The nanobody covered a surface of the U6 snRNA-associated Sm-like protein LSm3 built mostly from beta strands, where exposed hydrophobic side chains lay among polar and charged ones.

Target sequence: MVDEVDQQQTTNTVEESLDLIRLSLDELIYVKMRNDQELRGRLHAYDERLNMILGDVEETVMTIETDEETYEEIYKYTKQNIPMLFVRGDGVVLVAPPLRVG

Starting nanobody: DVQLVESGGGLVQPGGSLRLSCAASGFTSDIEAMGWFRQAPGKEREFIGSIIWDDGSTFYAVSEKGRFTISRDNSKNTLYLQMNSLRPEDTAVYYCAAVDYRGGRNTGYWGQGTLVTVSS

Computed backbone of the complex, before any changes:
Amino acid sequence: MVDEVDQQQTTNTVEESLDLIRLSLDELIYVKMRNDQELRGRLHAYDERLNMILGDVEETVMTIETDEETYEEIYKYTKQNIPMLFVRGDGVVLVAPPLRVG
Amino acid sequence: DVQLVESGGGLVQPGGSLRLSCAASGFTSDIEAMGWFRQAPGKEREFIGSIIWDDGSTFYAVSEKGRFTISRDNSKNTLYLQMNSLRPEDTAVYYCAAVDYRGGRNTGYWGQGTLVTVSS
């Protein structure tokens, strides 16, 4: 029996992502976007191009700033809650179930 | 100031049809997407469907496919919901929602809603 999603450093294939998304309908889902945006929310709908509608979304965005005195990069993380978010499939890097319990 | 104004709600008989409109104004950047939700008495707000603004792609909640059609008029920044074969269970307040993208983040907006009552 084979029911494992490939978890190596590669991104999910479109077909593998669709299988996971299909199982996540009306459940929490994690989505990593190309622009350093991470999303965790309830999956309301999707299509075959990985476009998704998420609700009750927690968005985390990473930005990089340069320290004016040391010239070192500083990583800052900004979180916000978004009641509804349209996720464009062409920006999706990875989808995963919400597997961590905080 | 961003505004979403729904219209077209009202009383309709079972089996009838109704077309809702949502006019969007006040966006300083391009709209990413718009969509329709509804909330019936005693139920959670329910997604109906959405449209991606730049290419016009639509997608729908699985339970609503077949009776409802979403369309847009890009020149008027107006979203439409065509509802056919209406049933009493479709009675709800229908909400328009929009998302724009600016400054590296998405911002969501809600309309005030328009009431649809399906009753004989």

All structures and outcomes here were computed from models of the interface, not measured. Residues are numbered sequentially along each chain, not by an antibody scheme.

At the start, binder F37, A97 and V99 gathered around target M84, with binder A33 on target F86 and binder W110 on target P83. Binder F47 and F59 covered target I53 and its neighbors.

## Design 1: M34D

M34D, in CDR1, left the ranking about where it was. The methionine had no consistent target contact, and the aspartate only grazed target M84. Binder N106 lost its hydrogen bond to target Q37 at no evident cost. The starting design remained the running best.

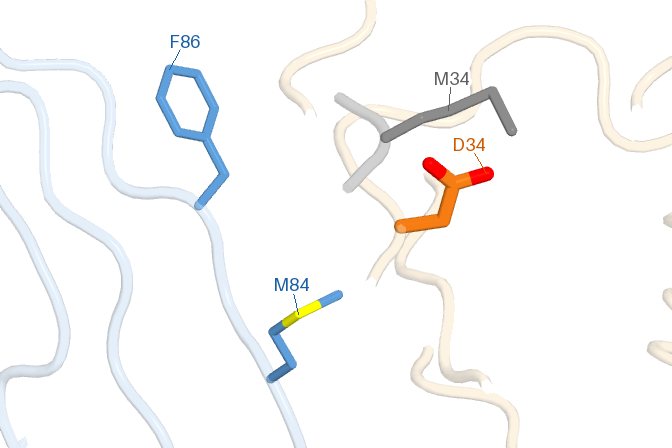
M34D is shown near target M84 and F86, with the old side chain gray, the new one orange and target residues blue. Here and below, any dashes link polar atoms that lie close in one sampled model; the description keeps to bonds found in a majority of the models.

## Design 2: Y101L and N106M

With Y101L and N106M in CDR3, computed binding went down. Binder Y101 had only brushed target N35, while binder N106 had hydrogen-bonded to target Q37 and rested on target L85. The variant could not be placed reliably, so neither mutation could be singled out.

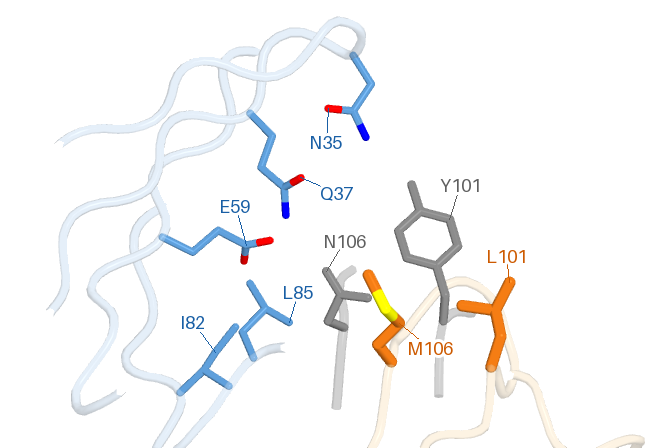
N106M and Y101L are shown with target N35, Q37, E59, I82 and L85.

## Design 3: A33R and R105H

A33R in CDR1 and R105H in CDR3 were together predicted to destabilize the complex. Binder A33 had sat against target F86, whereas binder R105 had scarcely reached target E59 and Q80. No dependable pose emerged, but a long, charged arginine plausibly fitted poorly where alanine had met an aromatic ring.

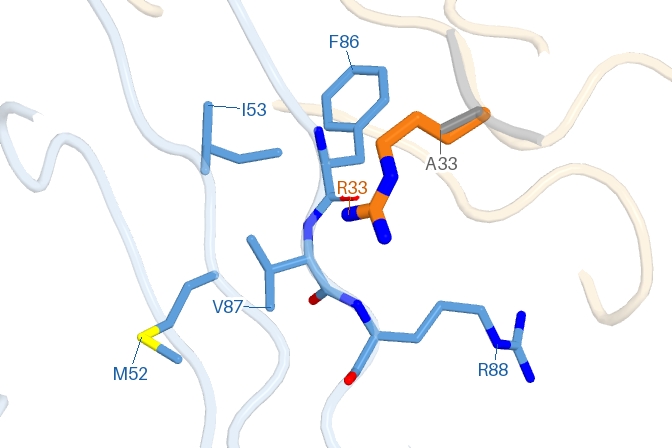
A33R is overlaid on the earlier pose, near target I53, F86 and R88.

## Design 4: S57E and F59D

The CDR2 pair S57E and F59D ranked lower. Binder S57 had no lasting contact, but the ring of binder F59 had spread across target A45, Y46, D47, N51 and I53. The new pose was uncertain. Removing that ring and bringing negative charges toward target D47 were both likely penalties.

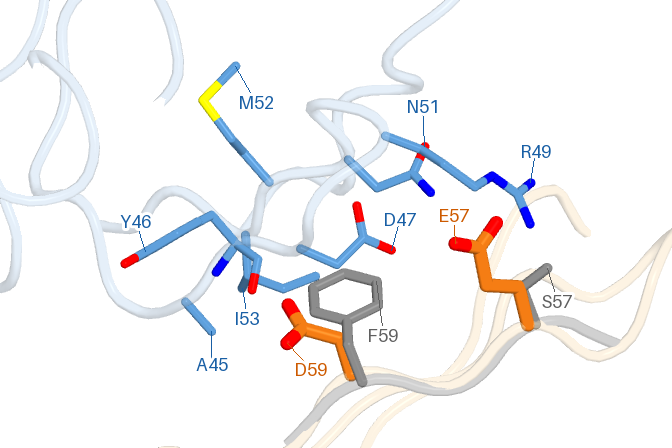
F59D and S57E are overlaid on the earlier pose, near target A45, Y46, D47, N51 and I53.

## Design 5: M34W and R105H

Computed binding held level with M34W in CDR1 and R105H in CDR3. Tryptophan, like methionine, found no steady partner, histidine just brushed target Q80, and binder N106 lost its hydrogen bond to target Q37. Neither mutation was kept, but tolerance of R105H here pointed to A33R as the likelier problem in design 3.

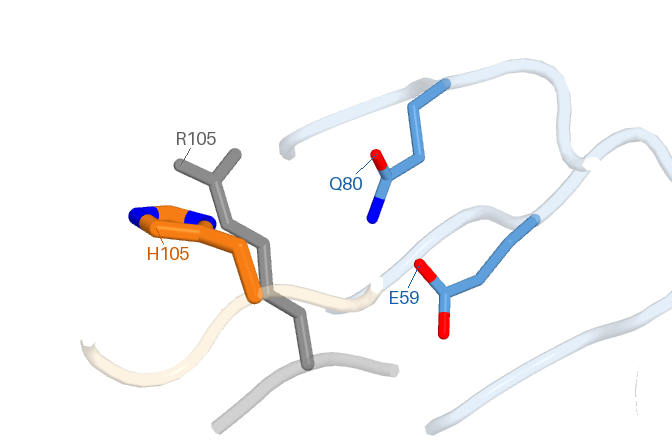
R105H is shown beside target E59 and Q80.

## Design 6: A97W and V99F

A97W and V99F, both in CDR3, ranked about even with the running best and were not retained. Binder residue 97 moved from target M84 to I53, while the phenylalanine kept valine's contacts with target M84 and L85 and added F86. The pose shifted, letting binder E32 meet target F86 and form a salt bridge with target R88. However, binder F59 left target N51 and binder N106 lost its bond to target Q37, so gains and losses may have cancelled.

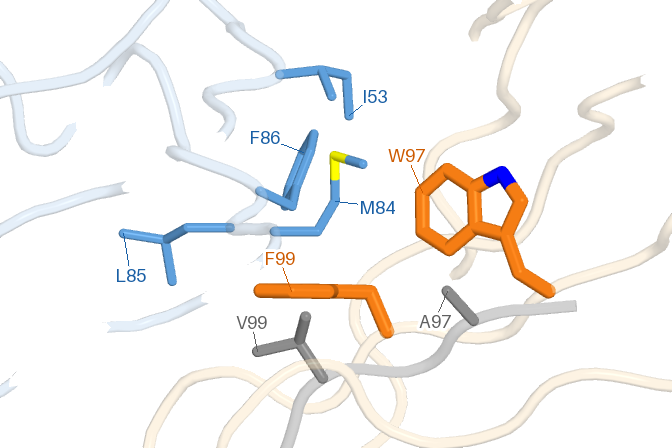
V99F and A97W are shown with target I53, M84, L85 and F86.

## Design 7: D55S and R105K

Combining D55S in CDR2 with R105K in CDR3 made little difference to computed binding. Neither aspartate nor serine engaged the target, and lysine only skimmed target Q80. The hydrogen bond from binder N106 to target Q37 again proved dispensable. The starting design was still the running best.

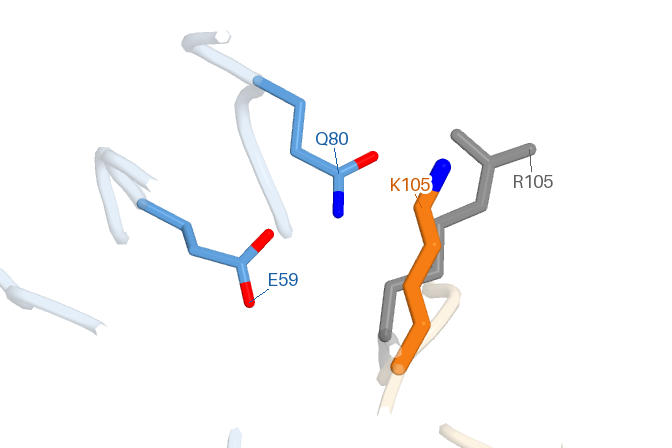
R105K is shown near target E59 and Q80.

## Design 8: A33I and W53I

A33I in CDR1 and W53I in CDR2 ranked higher, giving a new running best. Where alanine had touched target F86, isoleucine lay against target M84, a suitable partner for a branched hydrocarbon. Binder residue 53 had no steady contact before or after, and binder N106 lost its bond to target Q37. The contacts suggested A33I as the contributor, but it was never tested alone.

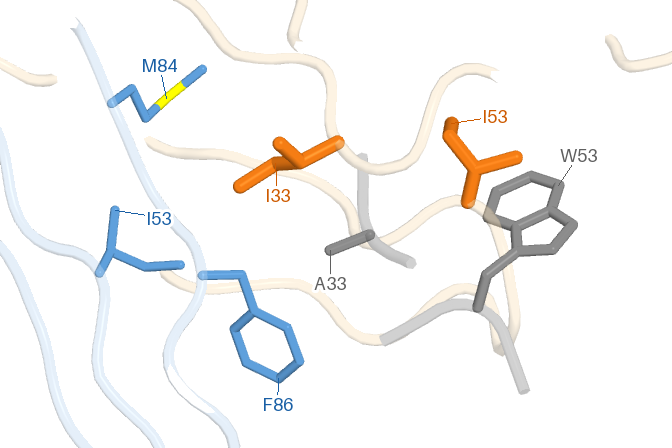
Binder mutations A33I and W53I are shown with target I53, M84 and F86.

## Design 9: E32T and S57R

Adding E32T in CDR1 and S57R in CDR2 was predicted to stabilize the complex, and both were carried forward. Binder residue 32 made no consistent contact in either form. Arginine reached farther than serine and formed a salt bridge with target D47. Binder N106 also gained a hydrogen bond to target E59 and a backbone hydrogen bond to target Q80, so charge pairing may have been only part of the benefit.

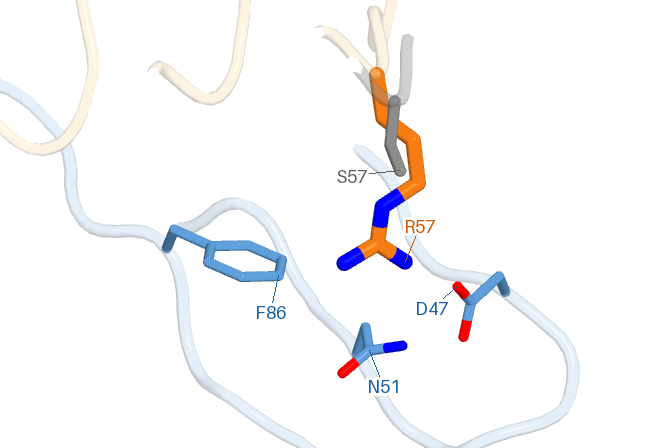
S57R is shown with target D47, N51 and F86.

## Design 10: Y101H and Y109W

The ranking hardly moved with Y101H and Y109W in CDR3, and neither was kept. Binder residue 101 had no regular partner, and either ring at 109 only grazed target P83. Binder F59 picked up a contact with target N51 without apparent benefit.

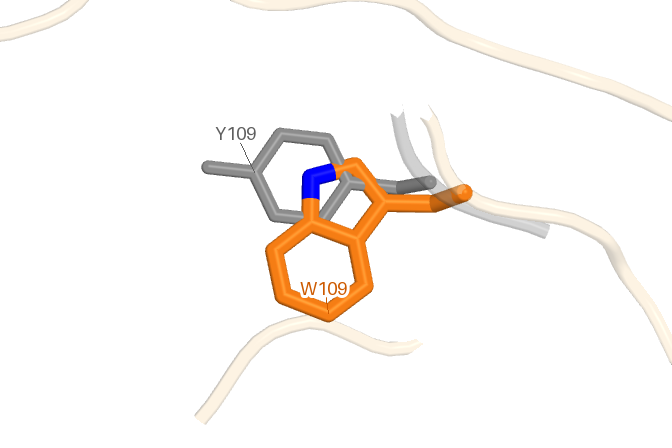
Y109W is shown with no target residue close enough to draw.

## Design 11: R105Q

R105Q, in CDR3, left computed binding essentially unchanged and was set aside. Arginine had lightly touched target T78 and Q80, and glutamine just reached the latter. The positive charge seemed to matter little at this edge of the interface.

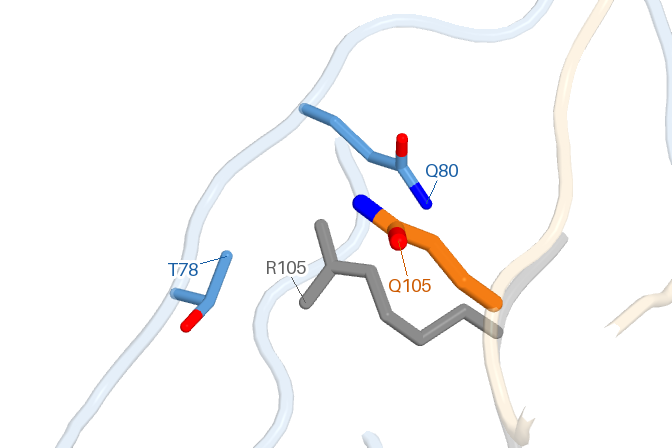
R105Q is shown beside target T78 and Q80.

## Design 12: I33V and I52V

I33V in CDR1 and I52V in CDR2 ranked alongside the running best without replacing it. Binder V33 kept the contact with target M84 and added target F86, which binder residue 52 covered in both forms. Each site apparently could spare a carbon while staying branched and hydrophobic.

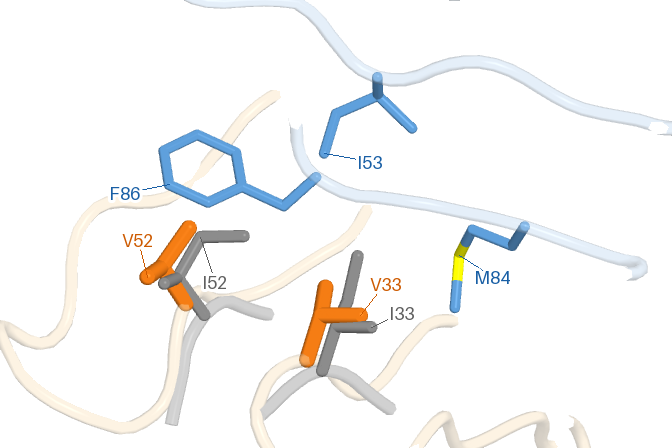
I33V and I52V are shown with target I53, M84 and F86.

## Design 13: V99W and N106K

With V99W and N106K in CDR3, computed binding fell sharply. In the running best, binder V99 nestled against target I82, P83 and M84, while binder N106 bonded to target E59 and Q80 and leaned on target I82 and L85. The variant had no trustworthy pose. Tryptophan may have been too bulky, although phenylalanine had been tolerated in design 6, or lysine may have disrupted the asparagine's contacts.

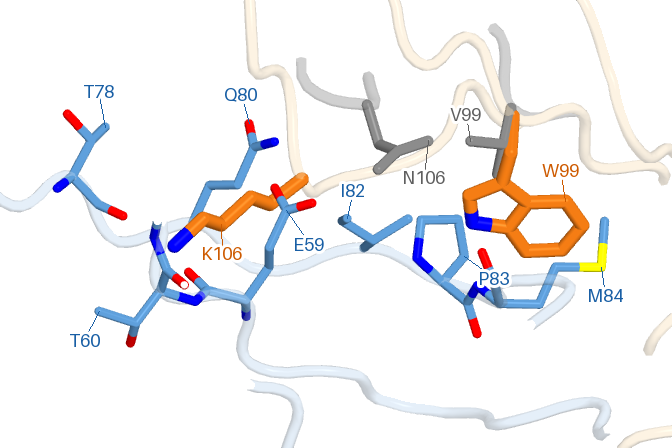
N106K and V99W are overlaid on the earlier pose, near target E59, Q80, I82, P83 and M84.

## Design 14: R57I and R105K

R57I in CDR2 with R105K in CDR3 ranked lower. Isoleucine gave up the salt bridge to target D47 and found no substitute, while lysine lost only faint contacts with target T78 and Q80. Since other designs had tolerated changes at binder position 105, R57I was the probable cause.

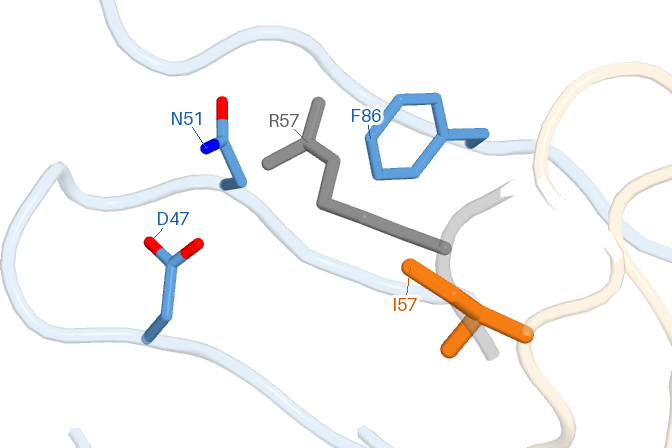
R57I is shown with target D47, N51 and F86.

## Design 15: N106Y

N106Y alone, in CDR3, raised computed binding and joined the running best. Tyrosine surrendered the hydrogen bond to target E59, but kept the backbone bond to target Q80 and the contacts with target I82 and L85, and now also lay against Q80. Binder G104 gained its own backbone bond to target Q80 and binder F59 reached target N51, while binder V99 left target I82. The broad ring probably covered this stretch better and helped seat the loop.

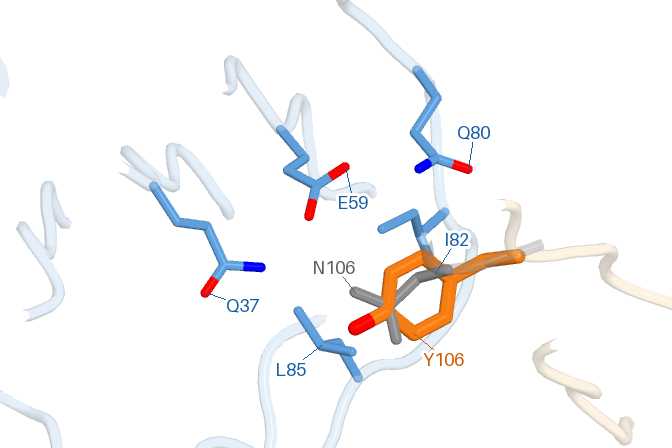
N106Y is shown with target Q37, E59, Q80, I82 and L85.

## Design 16: V99T

V99T, in CDR3, was predicted neither to stabilize nor to destabilize the complex appreciably, and was not adopted. Threonine exchanged valine's packing against target P83 and M84 for a hydrogen bond to the M84 backbone, and binder I33 gained contact with target I53. For side chains of similar size, this looked like an even trade.

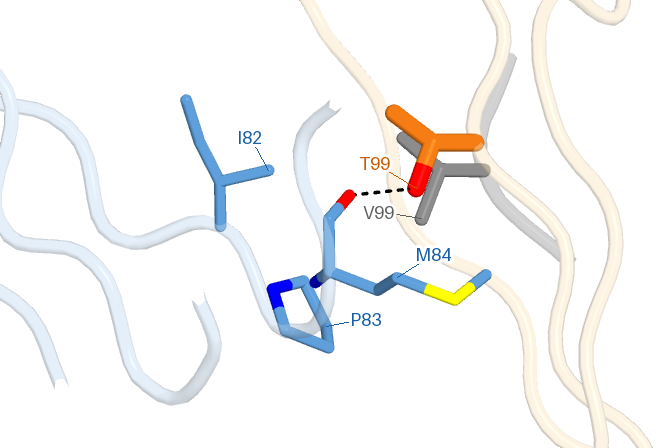
V99T is shown with target I82, P83 and M84.

## The resulting nanobody

Design 15 was the best overall, carrying E32T, A33I, W53I, S57R and N106Y. It ranked far higher than the start, and its interface was predicted with moderate confidence.

Final sequence: DVQLVESGGGLVQPGGSLRLSCAASGFTSDITIMGWFRQAPGKEREFIGSIIIDDGRTFYAVSEKGRFTISRDNSKNTLYLQMNSLRPEDTAVYYCAAVDYRGGRYTGYWGQGTLVTVSS

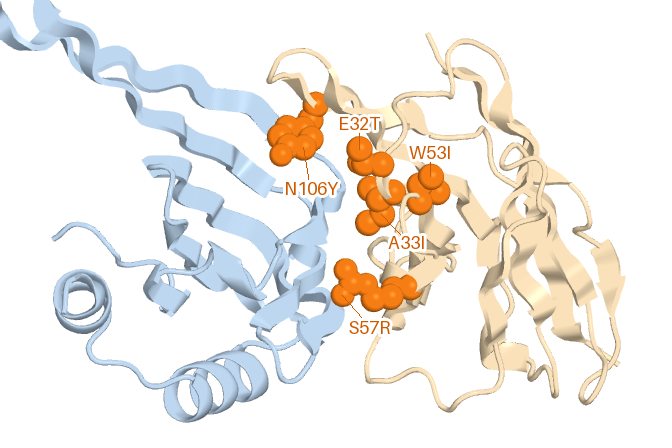
The whole final complex is shown with the target pale blue, the binder pale orange and side chains that differ from the start as orange spheres.

## What the predictions favored

The predictions favored hydrophobic cover over target P83, M84 and F86, supplied by binder I33, F37, I52, V99 and W110. Branched side chains suited binder positions 33, 52 and 99, with valine tolerated at the first two and threonine at the third. Binder F47 and F59 covered the area around target I53, and binder V62 met target L25, though the framework contacts were never tested by mutation.

The clearest preference was for tyrosine at binder position 106, against target Q80, I82 and L85. Arginine was favored at binder position 57, with a caveat: the final model placed it near the like-charged target R88 and did not show the earlier salt bridge to target D47. The substitutions tried at binder positions 34, 55, 101, 105 and 109 offered no evident gain.

The changes to avoid, all inferred from paired mutations, were arginine at binder position 33, acidic residues at 57 and 59 together, replacing R57 with isoleucine, and combining tryptophan at 99 with lysine at 106.